A minibinder against the Monosporascus EthD domain-containing protein

The site on this EthD domain-containing protein from Monosporascus poses a problem of mixed chemistry. It spans helices, strands and loops, with apolar side chains lying among polar and charged ones. A binder has to cover the apolar surface without stranding polar groups that would otherwise bond to water. All structures and binding effects described here are computed, and none is measured.

Target sequence: MPATLVLAYPRGSNLDLTYYIDKHLPIALPALTRAGLVSWRVSKAAPGRDGQPASHEVFVFFEFEGVEQIARIAAPENAKANKDASEDLPNYSRLPPISWVVEETASAKLWTDVADCPRTGKEGRGRG

Starting binder, 63 residues: NLSSEEFIRLFAEIAAQFMKNGNLEAAIEILEELLKNDLTKEQRKEVEDMLKMAESMLKKQKQ

Computed backbone of the complex, before any changes:
Amino acid sequence: MPATLVLAYPRGSNLDLTYYIDKHLPIALPALTRAGLVSWRVSKAAPGRDGQPASHEVFVFFEFEGVEQIARIAAPENAKANKDASEDLPNYSRLPPISWVVEETASAKLWTDVADCPRTGKEGRGRG
Amino acid sequence: NLSSEEFIRLFAEIAAQFMKNGNLEAAIEILEELLKNDLTKEQRKEVEDMLKMAESMLKKQKQ
Repeated sequence: MPATLVLAYPRGSNLDLTYYIDKHLPIALPALTRAGLVSWRVSKAAPGRDGQPASHEVFVFFEFEGVEQIARIAAPENAKANKDASEDLPNYSRLPPISWVVEETASAKLWTDVADCPRTGKEGRGRG
Repeated sequence: NLSSEEFIRLFAEIAAQFMKNGNLEAAIEILEELLKNDLTKEQRKEVEDMLKMAESMLKKQKQ
């Protein structure tokens, strides 16, 4: 069952997204890749429905084939990469993230890009 | 140091989440992987205590 490690950086983290993507991920990805990372996404939170700032400003999603792969991130073969990634935190965030794991129980892909979306539609690219 | 503590804290929190959700086998697997690392005395104690609790909960669940 596919599982995603979710990291959420609280408001006040002042997360440096350019550094995170360009410098931090290259430090962190080797351990994740050895554990079986399928994909990753980094997302900025939009303001809440009332226009208030969101409680967490940045979300990171690391998808794996299952929870077993997520456990392998903690394997001793990854100790140096995990240490280096942990020590890099102050370079991109004032606050540590909170985390959880979600397991995918159902999903559907109804369109493949914004051009295929019924509400914003244009002729699709790579519609398949 | 502090960075190493964050890594271990992160995965201990994930294990605790699995325990609360009743996925005790996943919790045990994470805790066992953590114990293979170089942990401080305090970190090892915490992880070992969590592991004993998860194993006890799993035993009761299978009864």

The binder's first helix lies against target strand residues Leu5, Ser99, Trp100 and Val101 and also reaches the target's helices. Its second helix runs along the target from Ala71 to Pro76. Each mutant is made from the working design, the best so far, and compared with it. Replacements are always in the binder.

Mutant 1. Asn1Arg changes the binder's first residue, which only grazes target Glu87. The replacement is predicted to leave binding about as it is. The mutant has no reliable pose, so there is no evidence of a salt bridge to Glu87. It is set aside.

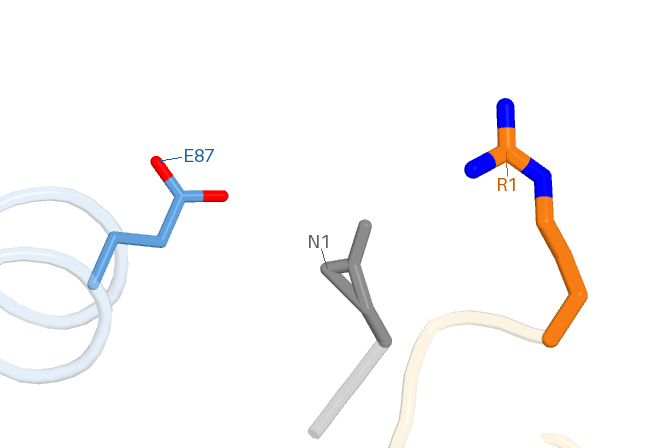
Asn1Arg overlaid on the earlier design's pose near Glu87, with the old side chain gray, the new one orange and the target's residues blue. Throughout, dashed lines are the polar contacts of just the one model drawn; only those that persist from model to model count as bonds in the text.

Mutant 2. Leu10Phe/Glu29Arg alters a first-helix leucine resting on target Ser99 and a second-helix glutamate resting on target Ala71. In predicted binding, the pair roughly matches the working design. Phe10 reaches target Leu5 and Leu7 as well as Ser99, but binder Ile14 loses Leu5, binder Ser3 loses its hydrogen bond to Ser86, and Arg29 sits near the like charge of target Arg72. Gains and losses may cancel, and neither replacement is kept.

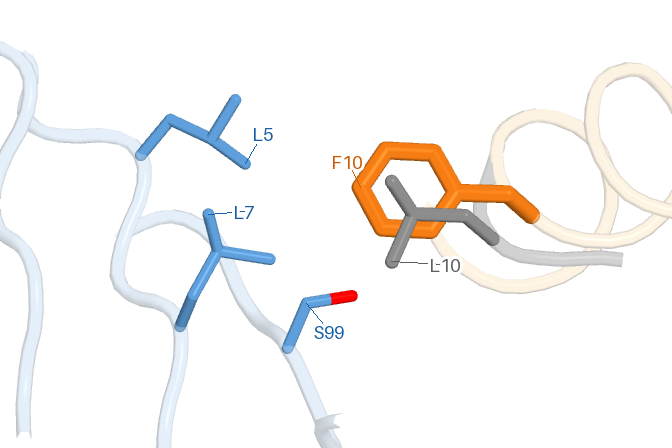
Leu10Phe with target Leu5, Leu7 and Ser99.

Mutant 3. Gln17Thr/Lys36Met touches both helices. Gln17 lies against target Trp100 and hydrogen-bonds to the backbone of Val101, while Lys36 rests on target Pro76. Predicted affinity turns out lower. No dependable pose emerges. Threonine may be too short to reach the strand as glutamine does, but the two replacements cannot be judged separately.

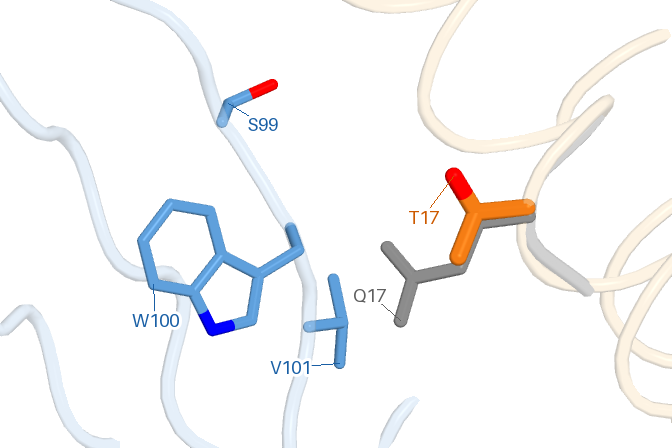
Gln17Thr overlaid on the earlier design's pose, with target Ser99, Trp100 and Val101.

Mutant 4. Glu33Met/Lys36Gln removes two charges from the second helix, where Glu33 lies on target Ala74 and Ala75, and Lys36 on Pro76. When the pair is introduced, predicted binding improves. Met33 and Gln36 keep the same partners. Uncharged side chains probably cost less to bury against alanine and proline, although neither replacement can take the credit alone. This mutant becomes the working design.

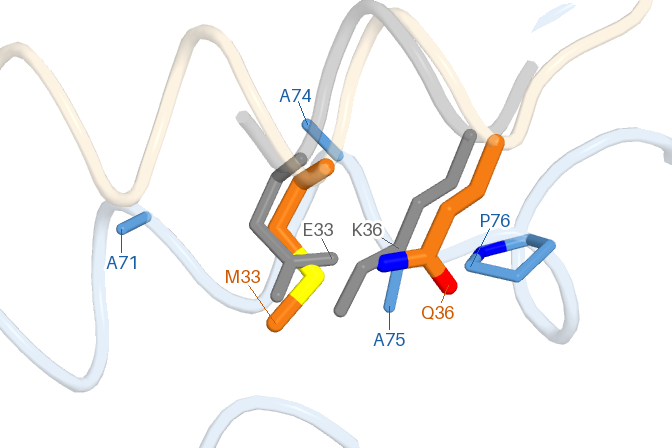
Glu33Met/Lys36Gln with target Ala71, Ala74, Ala75 and Pro76.

Mutant 5. Arg9Thr/Phe18Trp changes two first-helix residues. Arg9 hydrogen-bonds to the backbone of target Pro97, and Phe18 packs against target Val67 and Val101. Carrying both, the binder is predicted to be greatly impaired. Its pose is uncertain. A lost hydrogen bond, an oversized ring between the valines, or both could be responsible.

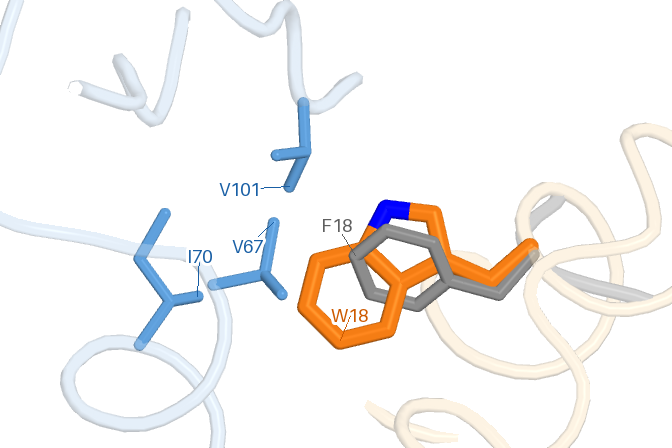
Phe18Trp overlaid on the earlier design's pose, with target Val67, Ile70 and Val101.

Mutant 6. Phe18His changes only the ring that meets target Val67 and Val101. This replacement is predicted to weaken binding sharply. Again the mutant cannot be placed with confidence. Histidine is smaller and more polar, and valine side chains offer its nitrogens no partner, which suggests that the spot needs an apolar group.

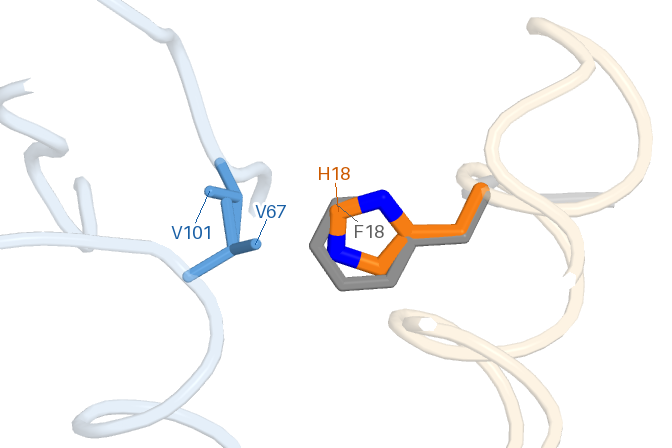
Phe18His overlaid on the earlier design's pose, with target Val67 and Val101.

Mutant 7. Ser3Gly removes a side chain near the start of the first helix that touches target Glu87. The mutant is predicted to outperform the working design. Gly3 only skims target Ser86, Glu87, Leu89 and Pro90, but binder Leu2 now packs against Leu89, Pro90 and Arg94. Losing the side chain may let this end of the helix settle closer. Gly3 is carried forward with Met33 and Gln36.

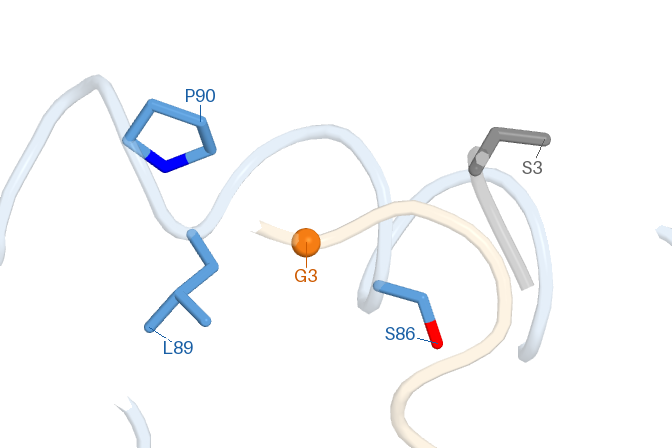
Ser3Gly with the old binder overlaid on the new pose, near target Ser86, Leu89 and Pro90.

Mutant 8. Gln36Trp puts a large aromatic residue where glutamine rests on target Pro76. Computed affinity following this replacement is lower. Trp36 touches the same proline and finds no other partner. Aromatic rings often stack well on proline, so the contacts do not explain the loss. Gln36 stays.

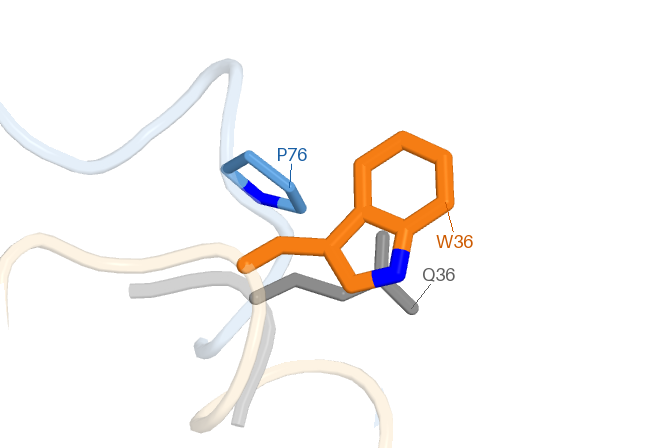
Gln36Trp with target Pro76.

Mutant 9. Leu10Val/Gln17Glu alters two first-helix residues. In the working design, Leu10 packs on target Leu7 and Pro97, while Gln17 lies on Trp100 and hydrogen-bonds to the backbone of Ser99 and Val101. With the pair introduced, predicted binding weakens. Val10 scarcely reaches Ser99, Glu17 holds no lasting contact, and binder Leu2 comes away from the target. Binder Asn23, Ala26 and Glu29 pick up target Glu103, Val67 and Glu68, respectively, evidently without compensating. Valine's shorter reach and glutamate's inability to donate a side-chain hydrogen bond are both plausible causes.

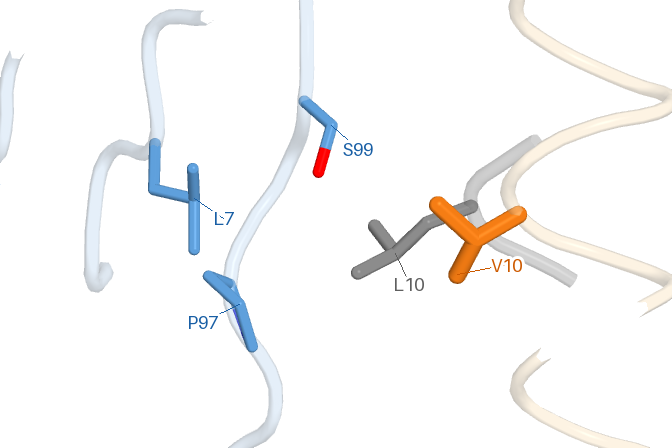
Leu10Val with target Leu7, Pro97 and Ser99.

Mutant 10. Leu10Phe, now on its own, enlarges the residue that meets target Leu7 and Pro97. Carrying it, the binder is predicted to bind less well. Phe10 touches target Leu5, Leu7 and Ser99, while binder Leu2 loses Pro90, Arg94 and Pro96. The ring may shift the helix. Its neutral showing in mutant 2 came with a second replacement and a different background, so the two results need not conflict.

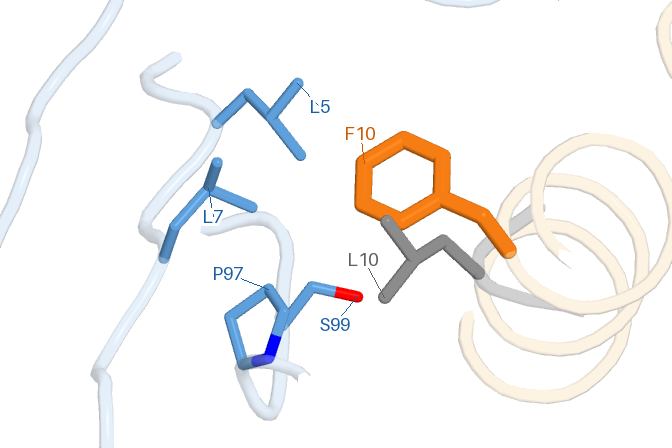
Leu10Phe with target Leu5, Leu7, Pro97 and Ser99.

Mutant 11. Phe18Tyr adds a hydroxyl to the ring lying against target Val67 and Val101. The replacement is predicted to weaken binding greatly. No trustworthy pose is found. Taken with histidine, and with tryptophan in its paired mutant, this suggests a snug apolar site that tolerates a polar group or a change of shape poorly.

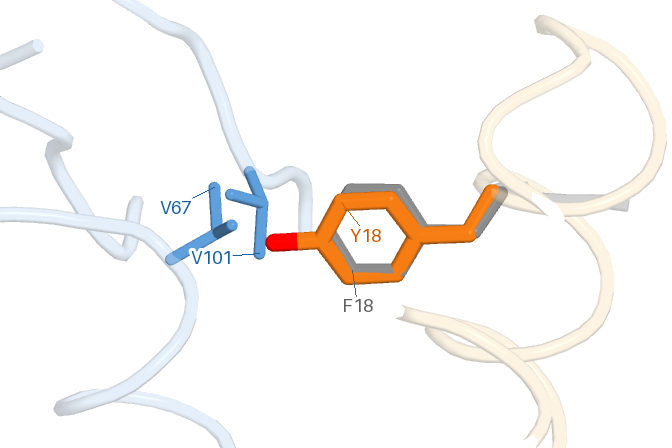
Phe18Tyr overlaid on the earlier design's pose, with target Val67 and Val101.

Mutant 12. Leu34Met changes a second-helix residue that only brushes target Ala74. The mutant falls short of the working design in predicted binding. Met34 brushes the same alanine, while the distant binder Leu2 loses target Leu89, Pro90 and Arg94. The local contacts give no explanation, though leucine may help hold the binder's own helices together.

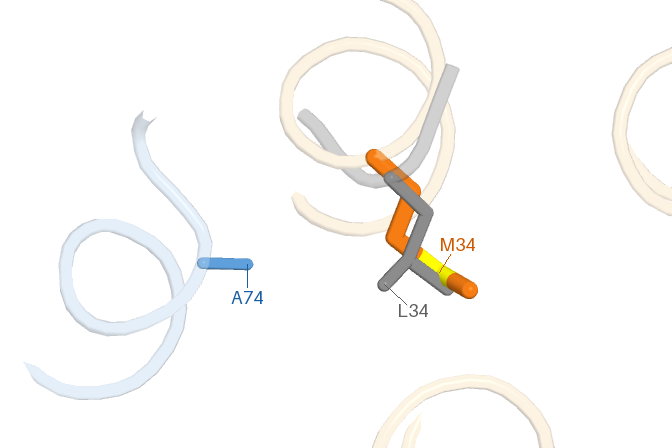
Leu34Met with target Ala74.

Mutant 13. Glu5Asp/Glu29Arg shortens a first-helix residue with no lasting target contact and reverses the charge of one resting on target Ala71. Predicted affinity turns out much lower. Asp5 remains unengaged, Arg29 forms a salt bridge with target Glu68, and binder Leu2 again loses its packing. Aspartate's poorer fit in helices or a shifted pose may contribute. Arg29 also appeared in the neutral mutant 2, so it cannot simply take the blame.

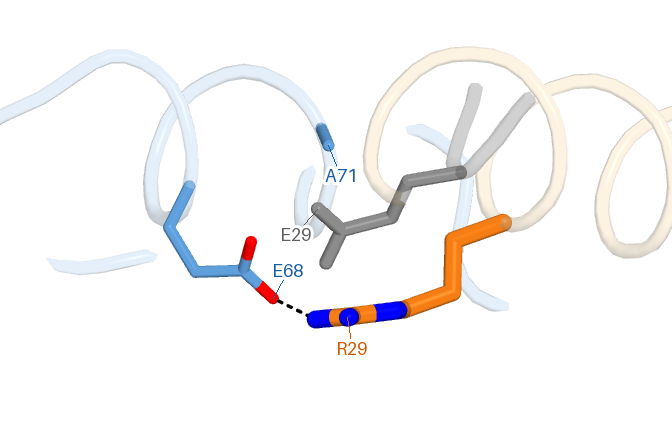
Glu29Arg with target Glu68 and Ala71.

Mutant 14. Leu2Arg puts a charge in place of the leucine that packs on target Leu89, Pro90, Arg94 and Pro96. When it is introduced, predicted binding is weakened. Arg2 makes no stable contact. A largely apolar patch that already holds a positive charge is probably a poor home for arginine.

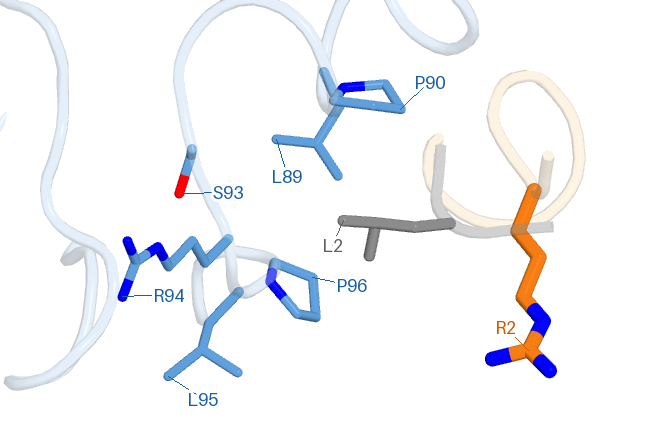
Leu2Arg with target Leu89, Pro90, Arg94 and Pro96.

Mutant 15. Phe7Met/Met33Gln changes one residue in each helix. Phe7 packs on target Asn82 and has a backbone hydrogen bond to Ser86, while Met33 covers target Arg72, Ala74 and Ala75. Carrying both, the binder is severely impaired in predicted binding. Met7 keeps only Asn82, and Gln33 gives up Arg72 but hydrogen-bonds to the backbone of Ala75. Elsewhere in the binder, Gly3 bonds to target Ser86, Phe11 gains Asn82 and Phe18 gains Ile70, while Leu2 loses its packing. The new contacts apparently cannot make up for what either or both of the old side chains supplied.

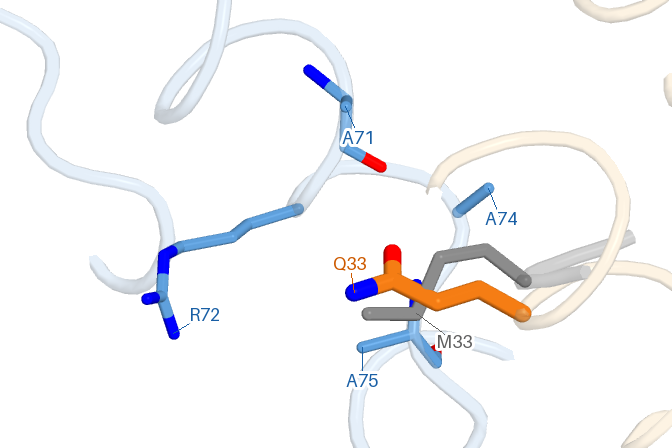
Met33Gln with target Ala71, Arg72, Ala74 and Ala75.

Mutant 16. Phe7Met alone replaces the ring on target Asn82, at the position whose backbone bonds to Ser86. It is predicted to weaken binding greatly. Met7 still touches Asn82, but the Ser86 bond goes, as does the packing of binder Leu2. The rigid ring probably seats the helix in a way that flexible methionine cannot. This replacement could account for the loss in mutant 15, leaving the effect of Gln33 unknown.

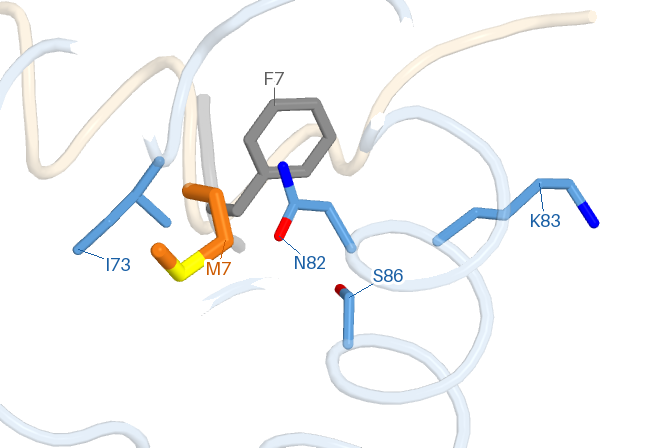
Phe7Met with target Ile73, Asn82, Lys83 and Ser86.

Mutant 17. Asn37Tyr changes a loop residue just after the second helix that hydrogen-bonds to the backbone of target Ala74. The mutant is predicted to outperform the working design by a wide margin. Tyr37 retains that bond, packs on target Ala79 and hydrogen-bonds to Asn82. Binder Phe7 gains target Ile73, Phe18 gains Ile70, and Gln17 adds a bond to Ser99. Tyrosine seems to suit this mixed surface by offering both a ring and a hydroxyl. Binder Leu2 loses Leu89, Arg94 and Pro96 here too, so its packing is not a dependable guide to the outcome. Tyr37 is kept.

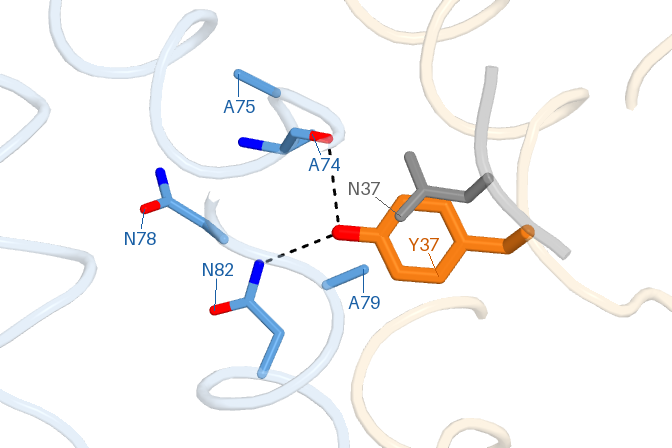
Asn37Tyr with target Ala74, Ala75, Asn78, Ala79 and Asn82.

The best design overall carries Ser3Gly/Glu33Met/Lys36Gln/Asn37Tyr. Its modelled interface is confident, and it is predicted to bind far better than the starting binder.

Final sequence: NLGSEEFIRLFAEIAAQFMKNGNLEAAIEILEMLLQYDLTKEQRKEVEDMLKMAESMLKKQKQ

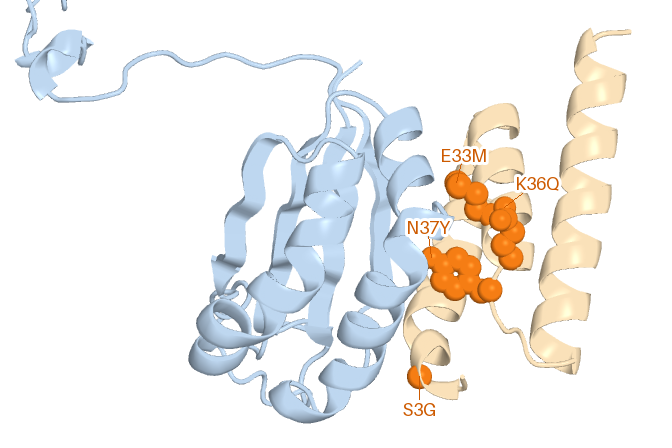
The final complex, with the target pale blue, the binder pale orange and the side chains that differ from the start as orange spheres.

The predictions favor an apolar core on the binder's first helix: Phe7 against target Ile73, Ala74 and Asn82, Phe18 against Val67, Ile70 and Val101, and leucine at position 10 against Leu7. Binder Phe11 and Ile14 also pack here but are untested. Along the target's backbone from Pro97 to Val101, the model places hydrogen-bonding side chains, binder Arg9 and Gln17, although these were replaced only in pairs.

At the edges, the predictions favor leucine over arginine at binder position 2, glycine at 3, and the uncharged pair Met33 and Gln36 over target Ala74 to Pro76. Binder Glu29 ends up in a salt bridge with target Arg72, and Leu34 is best retained. The clearest gain comes from tyrosine at 37, reaching target Ala79 and Asn82. The predictions argue against polar rings at 18, methionine at 7 and extra bulk at 10 or 36, and against treating a new salt bridge or hydrogen bond as sufficient evidence of a better design.